# Designing an antibody Fv against Staphostatin B

The target is Staphostatin B: MYQLQFINLVYDTTKLTHLEQTNINLFIGNWSNHQLQKSICIRHGDDTSHNQYHILFIDTAHQRIKFSSIDNEEIIYILDYDDTQHILMQTSSKQGIGTSRPIVYERLV

The starting binder, with heavy (HC) and light (LC) chains each numbered sequentially: VH: EVQLVQSGAEVKKPGESLKISCKGSGYTFTSYWIGWVRQMPGKGLEWMGIINPSDSDTRYSPSFQGQVTISADKSITTAYLQWSSLKASDTAMYYCARGLPIGGPILGHWGQGTLVTVSS VL: DIVMTQTPLSSPVTLGQPASISCRSSQSHPDEDVVYEAYWLQQRPGQPPRLLIYENKYRISGVPDRFSGSGAGTDFTLKISRVEAEDVGVYYCMQPYNYVLTFGGGTKVEIK

Predicted structure:
């Protein structure tokens, strides 16, 4: 059985450049890792969304974002864009050192 | 533009108190940790501690715990480093730095430094 | 607490030639499921430190692409593919843990 994680990204569009918004859009969609039976569903959200995640960091040069859940800000989620079919996800903590192995997710149609 | 502007150089005698400042501008001050780094003459970098200006959560290196006080005044977007009684061994360059937006102590923007000279 | 051991102490380099700086974290029981990361700072003579690379390999905006970084386990490397006069200075590796930053001892890059 697949573990499904819903990620509704919440951010203030008036504070982001067009390039930053484009960078976030790379990750929008449904993604899965079949070997680990994990799926993630990434969408644009707002303050009325369930499963809200606040964007902390956008690195447009490396097509990379970091965000945290409003329910547990100590876990930092990291997404790297590989290509239209693949993204990588890792986690770390606010306290510091060490990042999980990347999990490769494939885009679902 | 993110800027951290530190107070000017200080010449002090042992036993005197001192408070140096680091004023942040060009960003939301309360959203980022501010840290302090010491560099003794001709030596490398030493971590002193860090503060979250939003709630004053302050964390010190074990080597500096009890030796200095780190504080912030968010109403004027300024962080401080403070000694109650200076020693000659406190002679050093002191840098403030701001964390990257990802939280924690990873220092991406640096102030110009404040030279503190303590001599009798 | 973490100790960052940095080598060499001094790296005299001919202009246009590569330089390589190594750093090792003292993590005594590395977790195979964790990617350990280093951060690289440059301090030019008379200037404050400047962050060059975060999380092993990501260059900060404005850092030339002749700078590259890598990590394997607790071993980390900063490379300058072709050293220029403006690259003279001291380079520090750094690793955060539990809100404490640990710096390497520094490597002085100079033109010979």
């Amino acid at each position: 059985m697949y573990q499904l994680q819903f990620i509704n990204l919440v951010y203030d569009t008036t504070k982001l450049t067009h390039l930053e918004q484009t960078n976030i859009n790379l990750f929008i969609g449904n993604w899965s890792n079949h070997q680990l039976q994990k799926s993630i569903c990434i969408r644009h959200g707002d303050d009325t969304s369930h499963n809200q995640y606040h964007i902390l960091f956008i690195d447009t040069a490396h097509q990379r974002i970091k965000f945290s859940s409003i329910d547990n800000e100590e876990i930092i989620y990291i997404l790297d864009y590989d290509d239209t079919q693949h993204i990588l996800m890792q986690t770390s903590s606010k306290q510091g050192i060490g990042t999980s192995r990347p999990i490769v997710y494939e885009r679902l149609v | 533009e993110v800027q951290l502007v530190q107070s000017g150089a200080e010449v002090k005698k042992p036993g005197e108190s001192l408070k140096i400042s680091c004023k942040g501008s060009g960003y939301t001050f309360t959203s980022y940790w501010i840290g302090w780094v010491r560099q003794m003459p001709g030596k490398g970098l030493e971590w002193m501690g860090i503060i979250n200006p939003s709630d004053s959560d302050t964390r010190y290196s074990p080597s500096f715990q009890g030796q200095v006080t780190i504080s912030a005044d968010k109403s004027i977007t300024t962080a401080y480093l403070q000694w109650s009684s200076l020693k000659a061994s406190d002679t050093a360059m002191y840098y403030c730095a701001r964390g990257l937006p990802i939280g924690g102590p990873i220092l991406g923007h640096w102030g110009q430094g404040t030279l503190v000279t303590v001599s009798s | 607490d973490i100790v960052m051991t940095q080598t060499p102490l001094s790296s005299p380099v001919t202009l246009g030639q590569p330089a390589s700086i190594s750093c090792r974290s003292s993590q005594s029981h590395p977790d195979e499921d964790v990617v350990y990361e280093a951060y690289w700072l440059q301090q030019r003579p008379g200037q404050p430190p400047r962050l060059l690379i975060y999380e092993n390999k990501y260059r900060i905006s404005g850092v030339p692409d002749r700078f590259s970084g890598s990590g394997a386990g607790t071993d980390f490397t900063l490379k300058i593919s072709r050293v220029e006069a403006e690259d003279v200075g001291v380079y520090y590796c750094m690793q955060p843990y539990n809100y404490v930053l640990t710096f390497g001892g520094g490597t002085k890059v100079e033109i010979k």

All structures and binding outcomes here are computed predictions, and none has been measured in an experiment.

## Arginine in place of HC Ile102, lysine in place of LC Tyr97

Is the design with these swaps a better binder than the starting one? No, it is predicted to be far poorer, so the start remains the working design.

HC Ile102 rests against target Phe57 and Lys66, and LC Tyr97 against target Ile97. After the swaps, the binder cannot be placed reliably. Positive charges plausibly suit neither hydrophobic surfaces nor a neighbouring lysine, though either swap could be responsible.

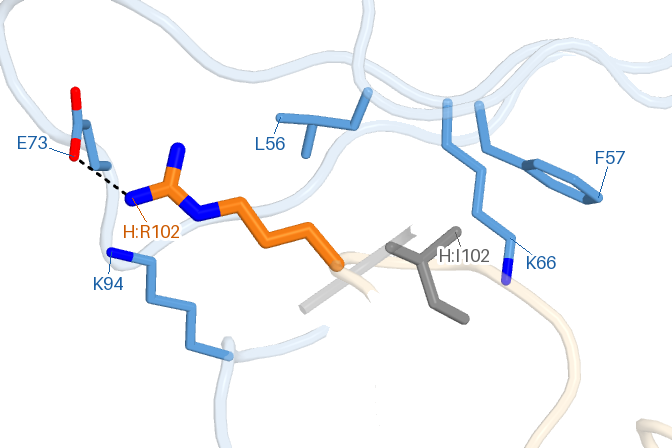
Arginine in place of HC Ile102, with the old side chain gray, the new one orange, and target residues including Phe57 and Lys66 blue. Dashes in these pictures mark polar contacts in a single prediction; the text goes by what most predictions agree on, which may be fewer bonds.

## Leucine in place of HC Pro101, asparagine in place of LC Tyr54

What happens to binding with this pair? The prediction shows no meaningful shift, and neither swap is kept.

Leucine retains proline's contact with target Phe57 and also reaches target Lys66. Nearby, HC Leu100 meets target Phe57, while HC Ile102 trades its old packing for a backbone hydrogen bond with target Leu56. The short asparagine, however, only grazes target Phe57 and loses tyrosine's hydrogen bonds to target Asp59 and Arg64. Gains on one chain may offset losses on the other.

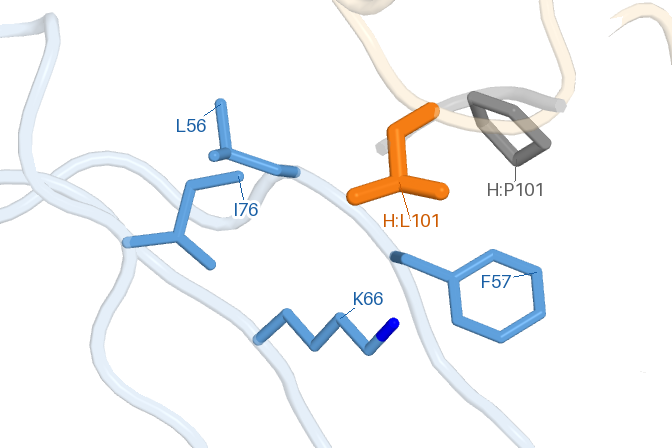
Leucine in place of HC Pro101, beside target Leu56, Phe57 and Lys66.

## Aspartate in place of HC Pro101, isoleucine in place of LC Val34

Do these swaps leave binding unchanged? No, predicted binding goes up, and this becomes the working design.

Aspartate stays against target Phe57 and adds a salt bridge with target Lys66. HC Leu100 and HC Ile102 shift their contacts as in the previous design, and in both designs HC Thr28 gains a hydrogen bond to target Lys15. Removing the rigid proline may therefore let the loop settle differently. LC Ile34 touches target Gly98 just as valine does, and the shares of the two swaps cannot be separated.

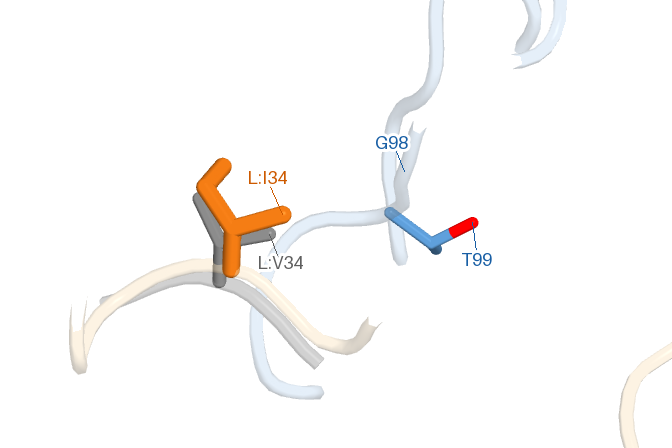
Isoleucine in place of LC Val34, beside target Gly98 and Thr99.

## Tryptophan in place of LC Glu32

Does this swap sacrifice binding strength? Yes, a great deal of predicted strength is lost, and glutamate stays.

LC Glu32 forms a hydrogen bond involving the backbone with target Arg101, whereas the tryptophan design has no dependable binding position. A bulky ring may disturb the loop, and an acidic residue may be the better neighbour for arginine.

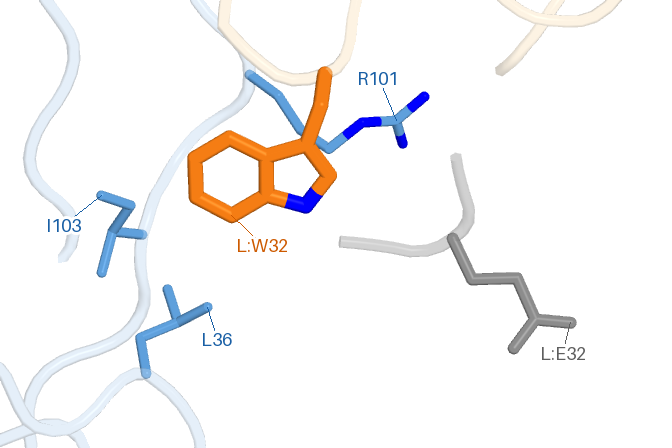
Tryptophan in place of LC Glu32, with the old binder overlaid on the new pose and target Leu36, Arg101 and Ile103 drawn.

## Leucine in place of LC Pro96

Is the leucine version a better binder than the working design? Yes, it is predicted to be slightly better, and the swap is carried forward.

Proline lies against target Gly96. Leucine keeps that contact and extends to target Gln95, while LC Val35 gains packing against target Thr99. The longer side chain seems to fit this target loop a little more closely.

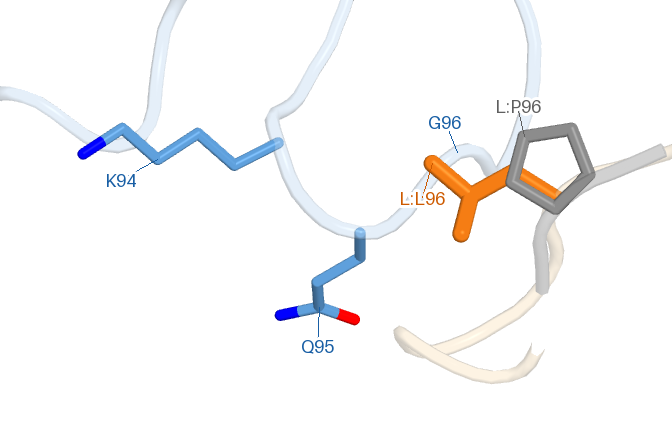
Leucine in place of LC Pro96, beside target Lys94, Gln95 and Gly96.

## Tyrosine in place of HC Gly103, glutamine in place of LC Asp33, asparagine in place of LC Leu96

What do these three swaps do to binding? They bring a predicted reduction, and the working design stands.

Where glycine hardly reaches the target, tyrosine lies against target Leu56, Lys66, Ile76 and Lys94 and hydrogen bonds to that Lys66. LC position 33 remains peripheral. Asparagine exchanges leucine's packing for a hydrogen bond to the backbone of target Gln95, and LC Tyr99 loses its hydrogen bonds to target Glu74 and Gln95. These losses may outweigh the new packing, so added contacts alone are a poor guide.

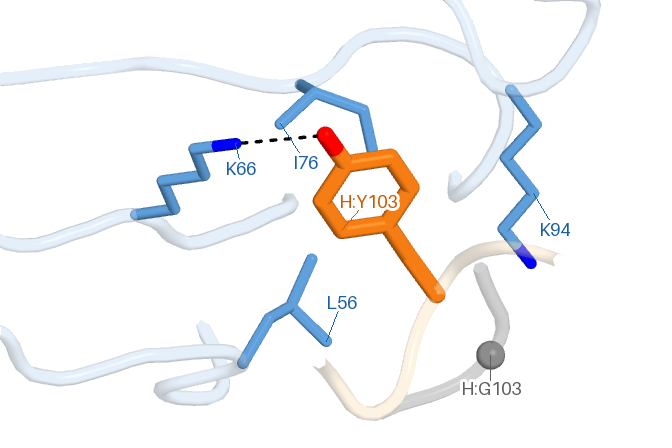
Tyrosine in place of HC Gly103, among target Leu56, Lys66, Ile76 and Lys94.

## Aspartate in place of LC Val35, tryptophan in place of LC Tyr54, glutamate in place of LC Leu96

Does binding stay the same with this combination? No, modelled binding falls sharply, and the swaps are dropped.

In the working design, LC Val35 lies along target Thr99 and Arg101, LC Tyr54 hydrogen bonds to target Asp59 and Arg64, and LC Leu96 covers target Gln95 and Gly96. No trustworthy complex emerges after the swaps. Burying charges at two packing positions could be costly, as could replacing tyrosine with a larger ring that lacks its hydroxyl.

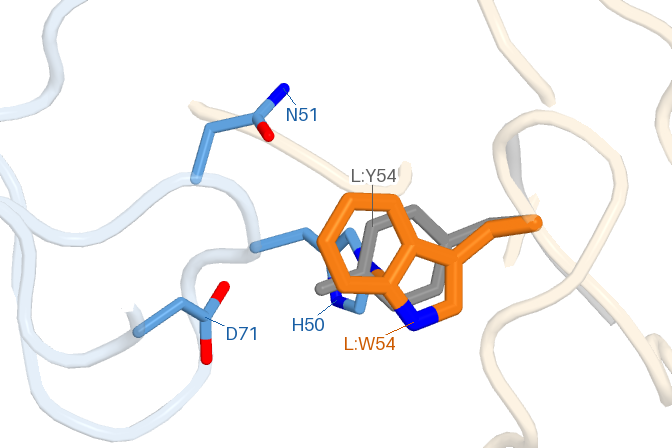
Tryptophan in place of LC Tyr54, with the old binder overlaid on the new pose and target His50, Asn51 and Asp71 drawn.

## Leucine in place of LC Tyr36, glutamate in place of LC Tyr54, serine in place of LC Tyr99

Does replacing these tyrosines cost binding strength? Yes, the predicted cost is large, and all three stay.

LC Tyr36 only brushes target Ile97, but LC Tyr54 sits against target Phe57 and Asp59, and LC Tyr99 engages target Glu74, Lys94 and Gln95. The new arrangement is too uncertain to read. Glutamate might be repelled by target Asp59, and serine is probably too small to stand in for a ring.

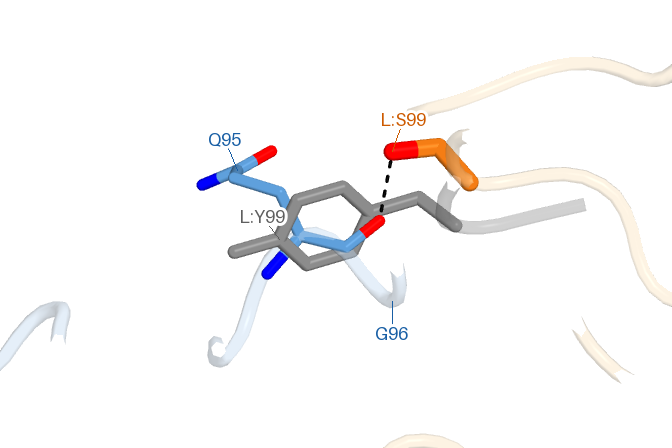
Serine in place of LC Tyr99, with the old binder overlaid on the new pose and target Gln95 and Gly96 drawn.

## Arginine in place of LC Tyr54, glutamine in place of LC Arg59

Does this version bind better than the working design? No, it is expected to be a poorer binder and is set aside.

LC Arg54 still touches target Phe57, but it loses tyrosine's hydrogen bonds and brings positive charge close to target Arg64 and Lys66. HC Leu100 also comes away from target Phe57. Since either residue at LC position 59 merely skims target His62, the new arginine is the likelier cause.

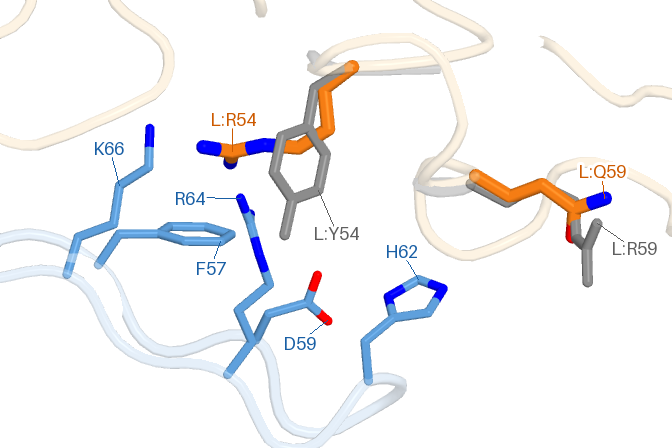
Arginine in place of LC Tyr54 and glutamine in place of LC Arg59, with target Phe57, His62, Arg64 and Lys66.

## Isoleucine in place of LC Val35

How does this swap affect binding? It gives a slight predicted improvement and joins the working design.

Isoleucine preserves the backbone hydrogen bond with target Thr99 and the packing against target Arg101, though it loses valine's packing against that threonine. Both side chains are branched near the backbone and suit an extended chain. The contacts do not explain the small gain.

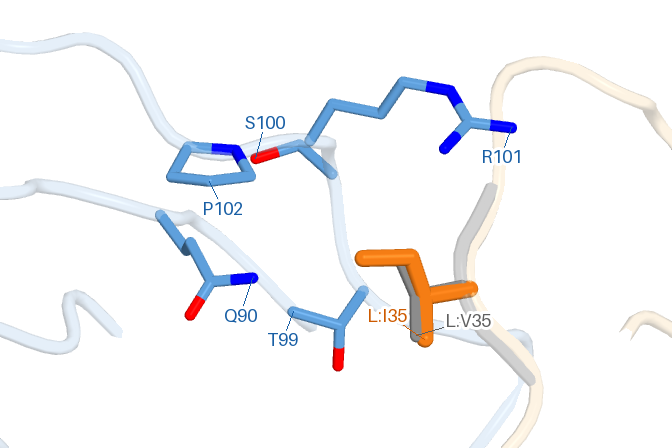
Isoleucine in place of LC Val35, beside target Thr99, Ser100 and Arg101.

## Aspartate in place of HC Asn52, leucine in place of LC Glu37

Is binding unchanged by this pair? No, computed binding rises slightly, and both swaps are kept.

Glutamate hydrogen bonds to target Thr99. Leucine instead nestles against target Gly98 and Thr99 and pairs its backbone with that of target Ile97, on which LC Tyr36 and LC Gln95 now close in. In exchange, LC Leu96 loses its packing and LC Tyr99 its backbone bond to target Gln95. A nonpolar residue may let this target loop sit closer. HC position 52 has no stable target contact before or after, though an indirect contribution is possible.

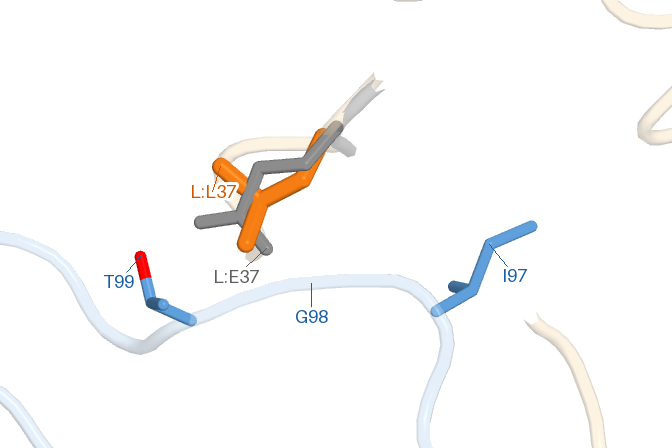
Leucine in place of LC Glu37, beside target Ile97, Gly98 and Thr99.

## Glutamine in place of LC Tyr58, tryptophan in place of LC Gln95, glutamine in place of LC Tyr99

Do these swaps give up binding strength? Yes, predicted strength drops steeply, and none is adopted.

Beforehand, LC Tyr58 leans on target His62 and Arg64, LC Gln95 on target Ile97, and LC Tyr99 on target Lys94 and Gln95. Afterwards, the binder finds no convincing placement. Losing two aromatic surfaces could account for this, as could crowding by tryptophan.

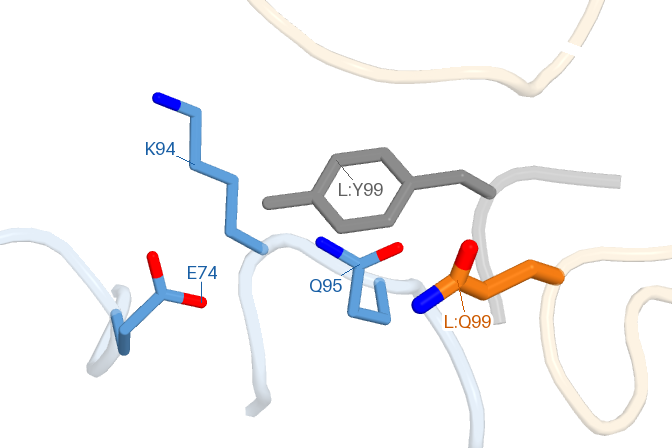
Glutamine in place of LC Tyr99, with target Glu74, Lys94 and Gln95.

## Arginine in place of LC Tyr58

Is the arginine version the better binder? No, it is modelled as poorer than the working design, which keeps its tyrosine.

Arginine retains the packing against target His62 and Arg64 and even forms a salt bridge with target Asp80. However, its charge sits close to target Arg64, which loses its hydrogen bond with LC Tyr54. Repulsion and that lost bond appear to cost more than the salt bridge returns.

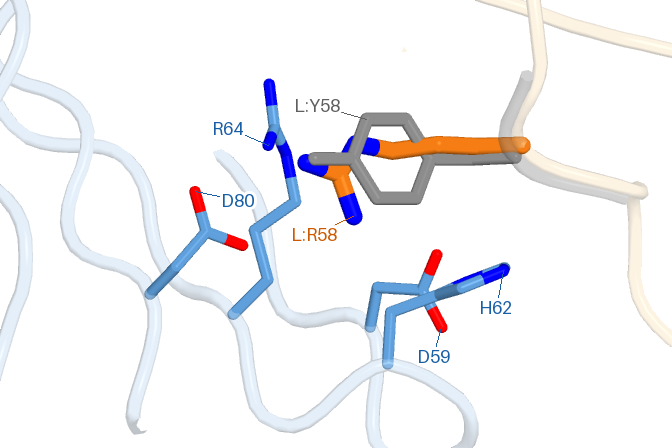
Arginine in place of LC Tyr58, beside target His62, Arg64 and Asp80.

## Asparagine in place of LC Ile34, methionine in place of LC Tyr36

What is the effect of this pair on binding? No meaningful shift is predicted, so the working design stays as it is.

LC position 34 moves its contact from target Gly98 to Thr99, and methionine takes over tyrosine's packing against target Ile97, joined by LC Gln27 and LC His29. Hydrogen bonding with target Arg101 passes from LC Glu32 to LC Asp33. The loop seems to find an equivalent fit.

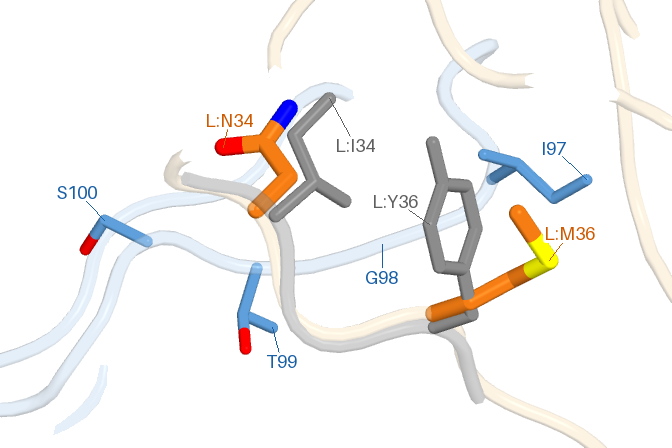
Asparagine in place of LC Ile34 and methionine in place of LC Tyr36, beside target Ile97, Gly98 and Thr99.

## Leucine in place of HC Ile102, valine in place of LC Leu37, isoleucine in place of LC Tyr54

Do these swaps leave binding where it is? No, predicted binding goes far down, and they are discarded.

HC Leu102 keeps isoleucine's contacts with target Leu56. Valine holds the backbone bond with target Ile97 but no longer reaches target Thr99. LC Ile54 touches target Phe57 yet has no hydroxyl to bond with target Asp59 and Arg64, and LC Glu32 loses its bond to target Arg101. These losses probably dominate, despite gains such as a hydrogen bond from LC Tyr58 to target Asp80.

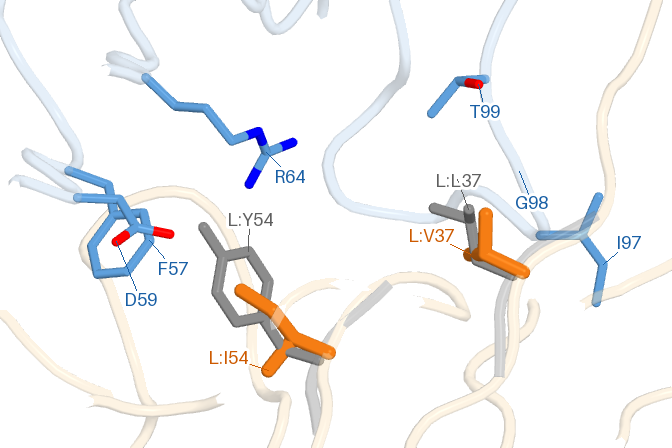
Isoleucine in place of LC Tyr54 and valine in place of LC Leu37, with target Phe57, Asp59, Arg64 and Ile97 to Thr99.

## Phenylalanine in place of HC Asp101, asparagine in place of HC Gly103, aspartate in place of LC Tyr97

Does this combination sacrifice binding strength? No, predicted strength improves slightly, and all three swaps enter the working design.

Phenylalanine gives up the salt bridge but lies against both target Phe57 and Lys66, suggesting that packing can substitute for charge here. Asparagine adds a hydrogen bond to target Glu73 that glycine lacks, and LC Asp97 maintains the contact with target Ile97. No single swap can be given the credit.

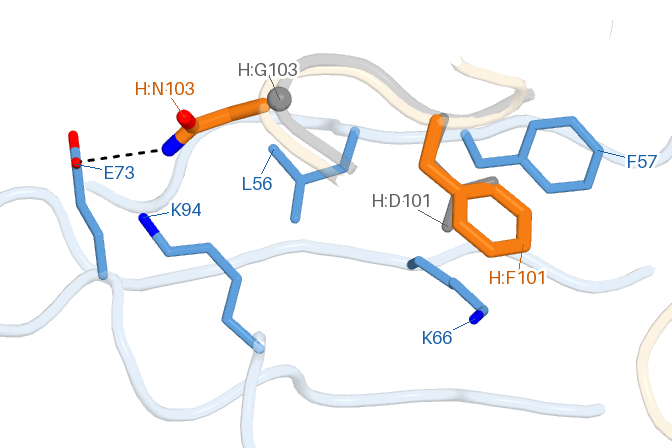
Phenylalanine in place of HC Asp101 and asparagine in place of HC Gly103, beside target Phe57, Lys66 and Glu73.

## Phenylalanine in place of LC Ile34

Is this version a better binder than the working design? No, the two are predicted to be on par, and isoleucine stays.

The ring extends the contact from target Gly98 to its neighbours Ile97 and Thr99 without evident benefit. Together with the asparagine design, this suggests a tolerant position.

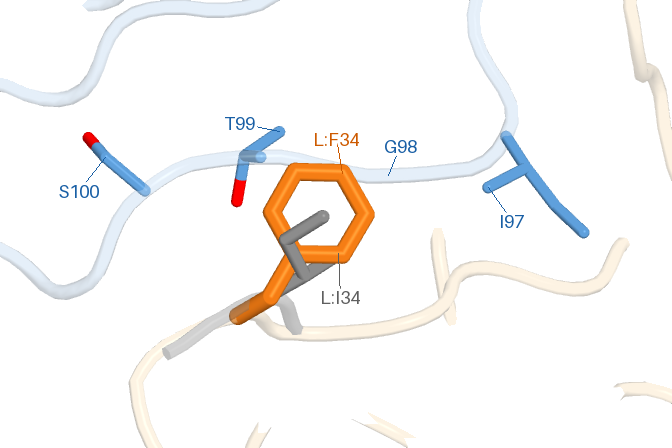
Phenylalanine in place of LC Ile34, beside target Ile97, Gly98 and Thr99.

## The final design and what the target wants

The best design overall carries HC Asp52, Phe101 and Asn103 with LC Ile34, Ile35, Leu37, Leu96 and Asp97. Although most steps are small, it is predicted to bind far better than the start.

Its sequence is: VH: EVQLVQSGAEVKKPGESLKISCKGSGYTFTSYWIGWVRQMPGKGLEWMGIIDPSDSDTRYSPSFQGQVTISADKSITTAYLQWSSLKASDTAMYYCARGLFINGPILGHWGQGTLVTVSS VL: DIVMTQTPLSSPVTLGQPASISCRSSQSHPDEDIIYLAYWLQQRPGQPPRLLIYENKYRISGVPDRFSGSGAGTDFTLKISRVEAEDVGVYYCMQLDNYVLTFGGGTKVEIK

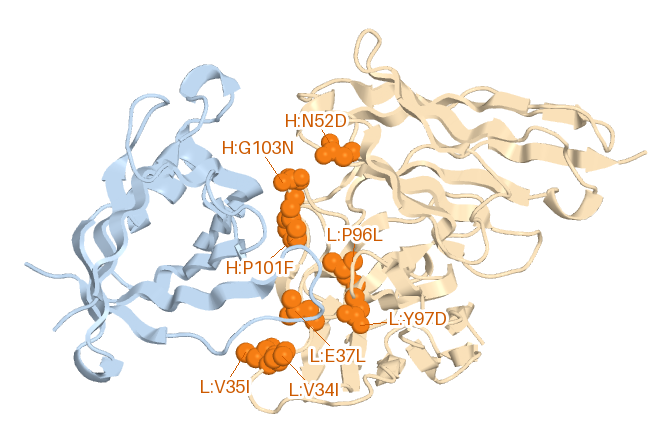
The whole final complex, with the target pale blue, the binder pale orange and side chains that differ from the start as orange spheres.

Around target Phe57, Asp59, Arg64 and Lys66, the predictions favor aromatic packing with matched polar partners. LC Tyr54 supplies a ring and hydrogen bonds, LC Glu55 forms salt bridges with both basic residues, and LC Tyr58 covers target His62 and Arg64. Designs with aspartate or phenylalanine at HC position 101 fare well, supported by HC Leu100 on target Phe57, the backbone of HC Ile102 on target Leu56 and, in the final design, polar HC Asn103 on target Glu73.

Along the target loop from Lys94 to Arg101, the predictions favor backbone hydrogen bonds, made by LC Ile35, Leu37 and Asn98, with aliphatic side chains at LC positions 35, 37 and 96. They also favor keeping LC Glu32 and probably LC Tyr99, while LC position 34 accepts varied chemistry.

The clearest things to avoid, by these predictions, are positive charge beside target Arg64 and tryptophan at LC position 32. Replacing LC Tyr54 or putting acids at LC positions 35 and 96 also looks risky, though that evidence comes only from combined swaps, and one design without the tyrosine holds level.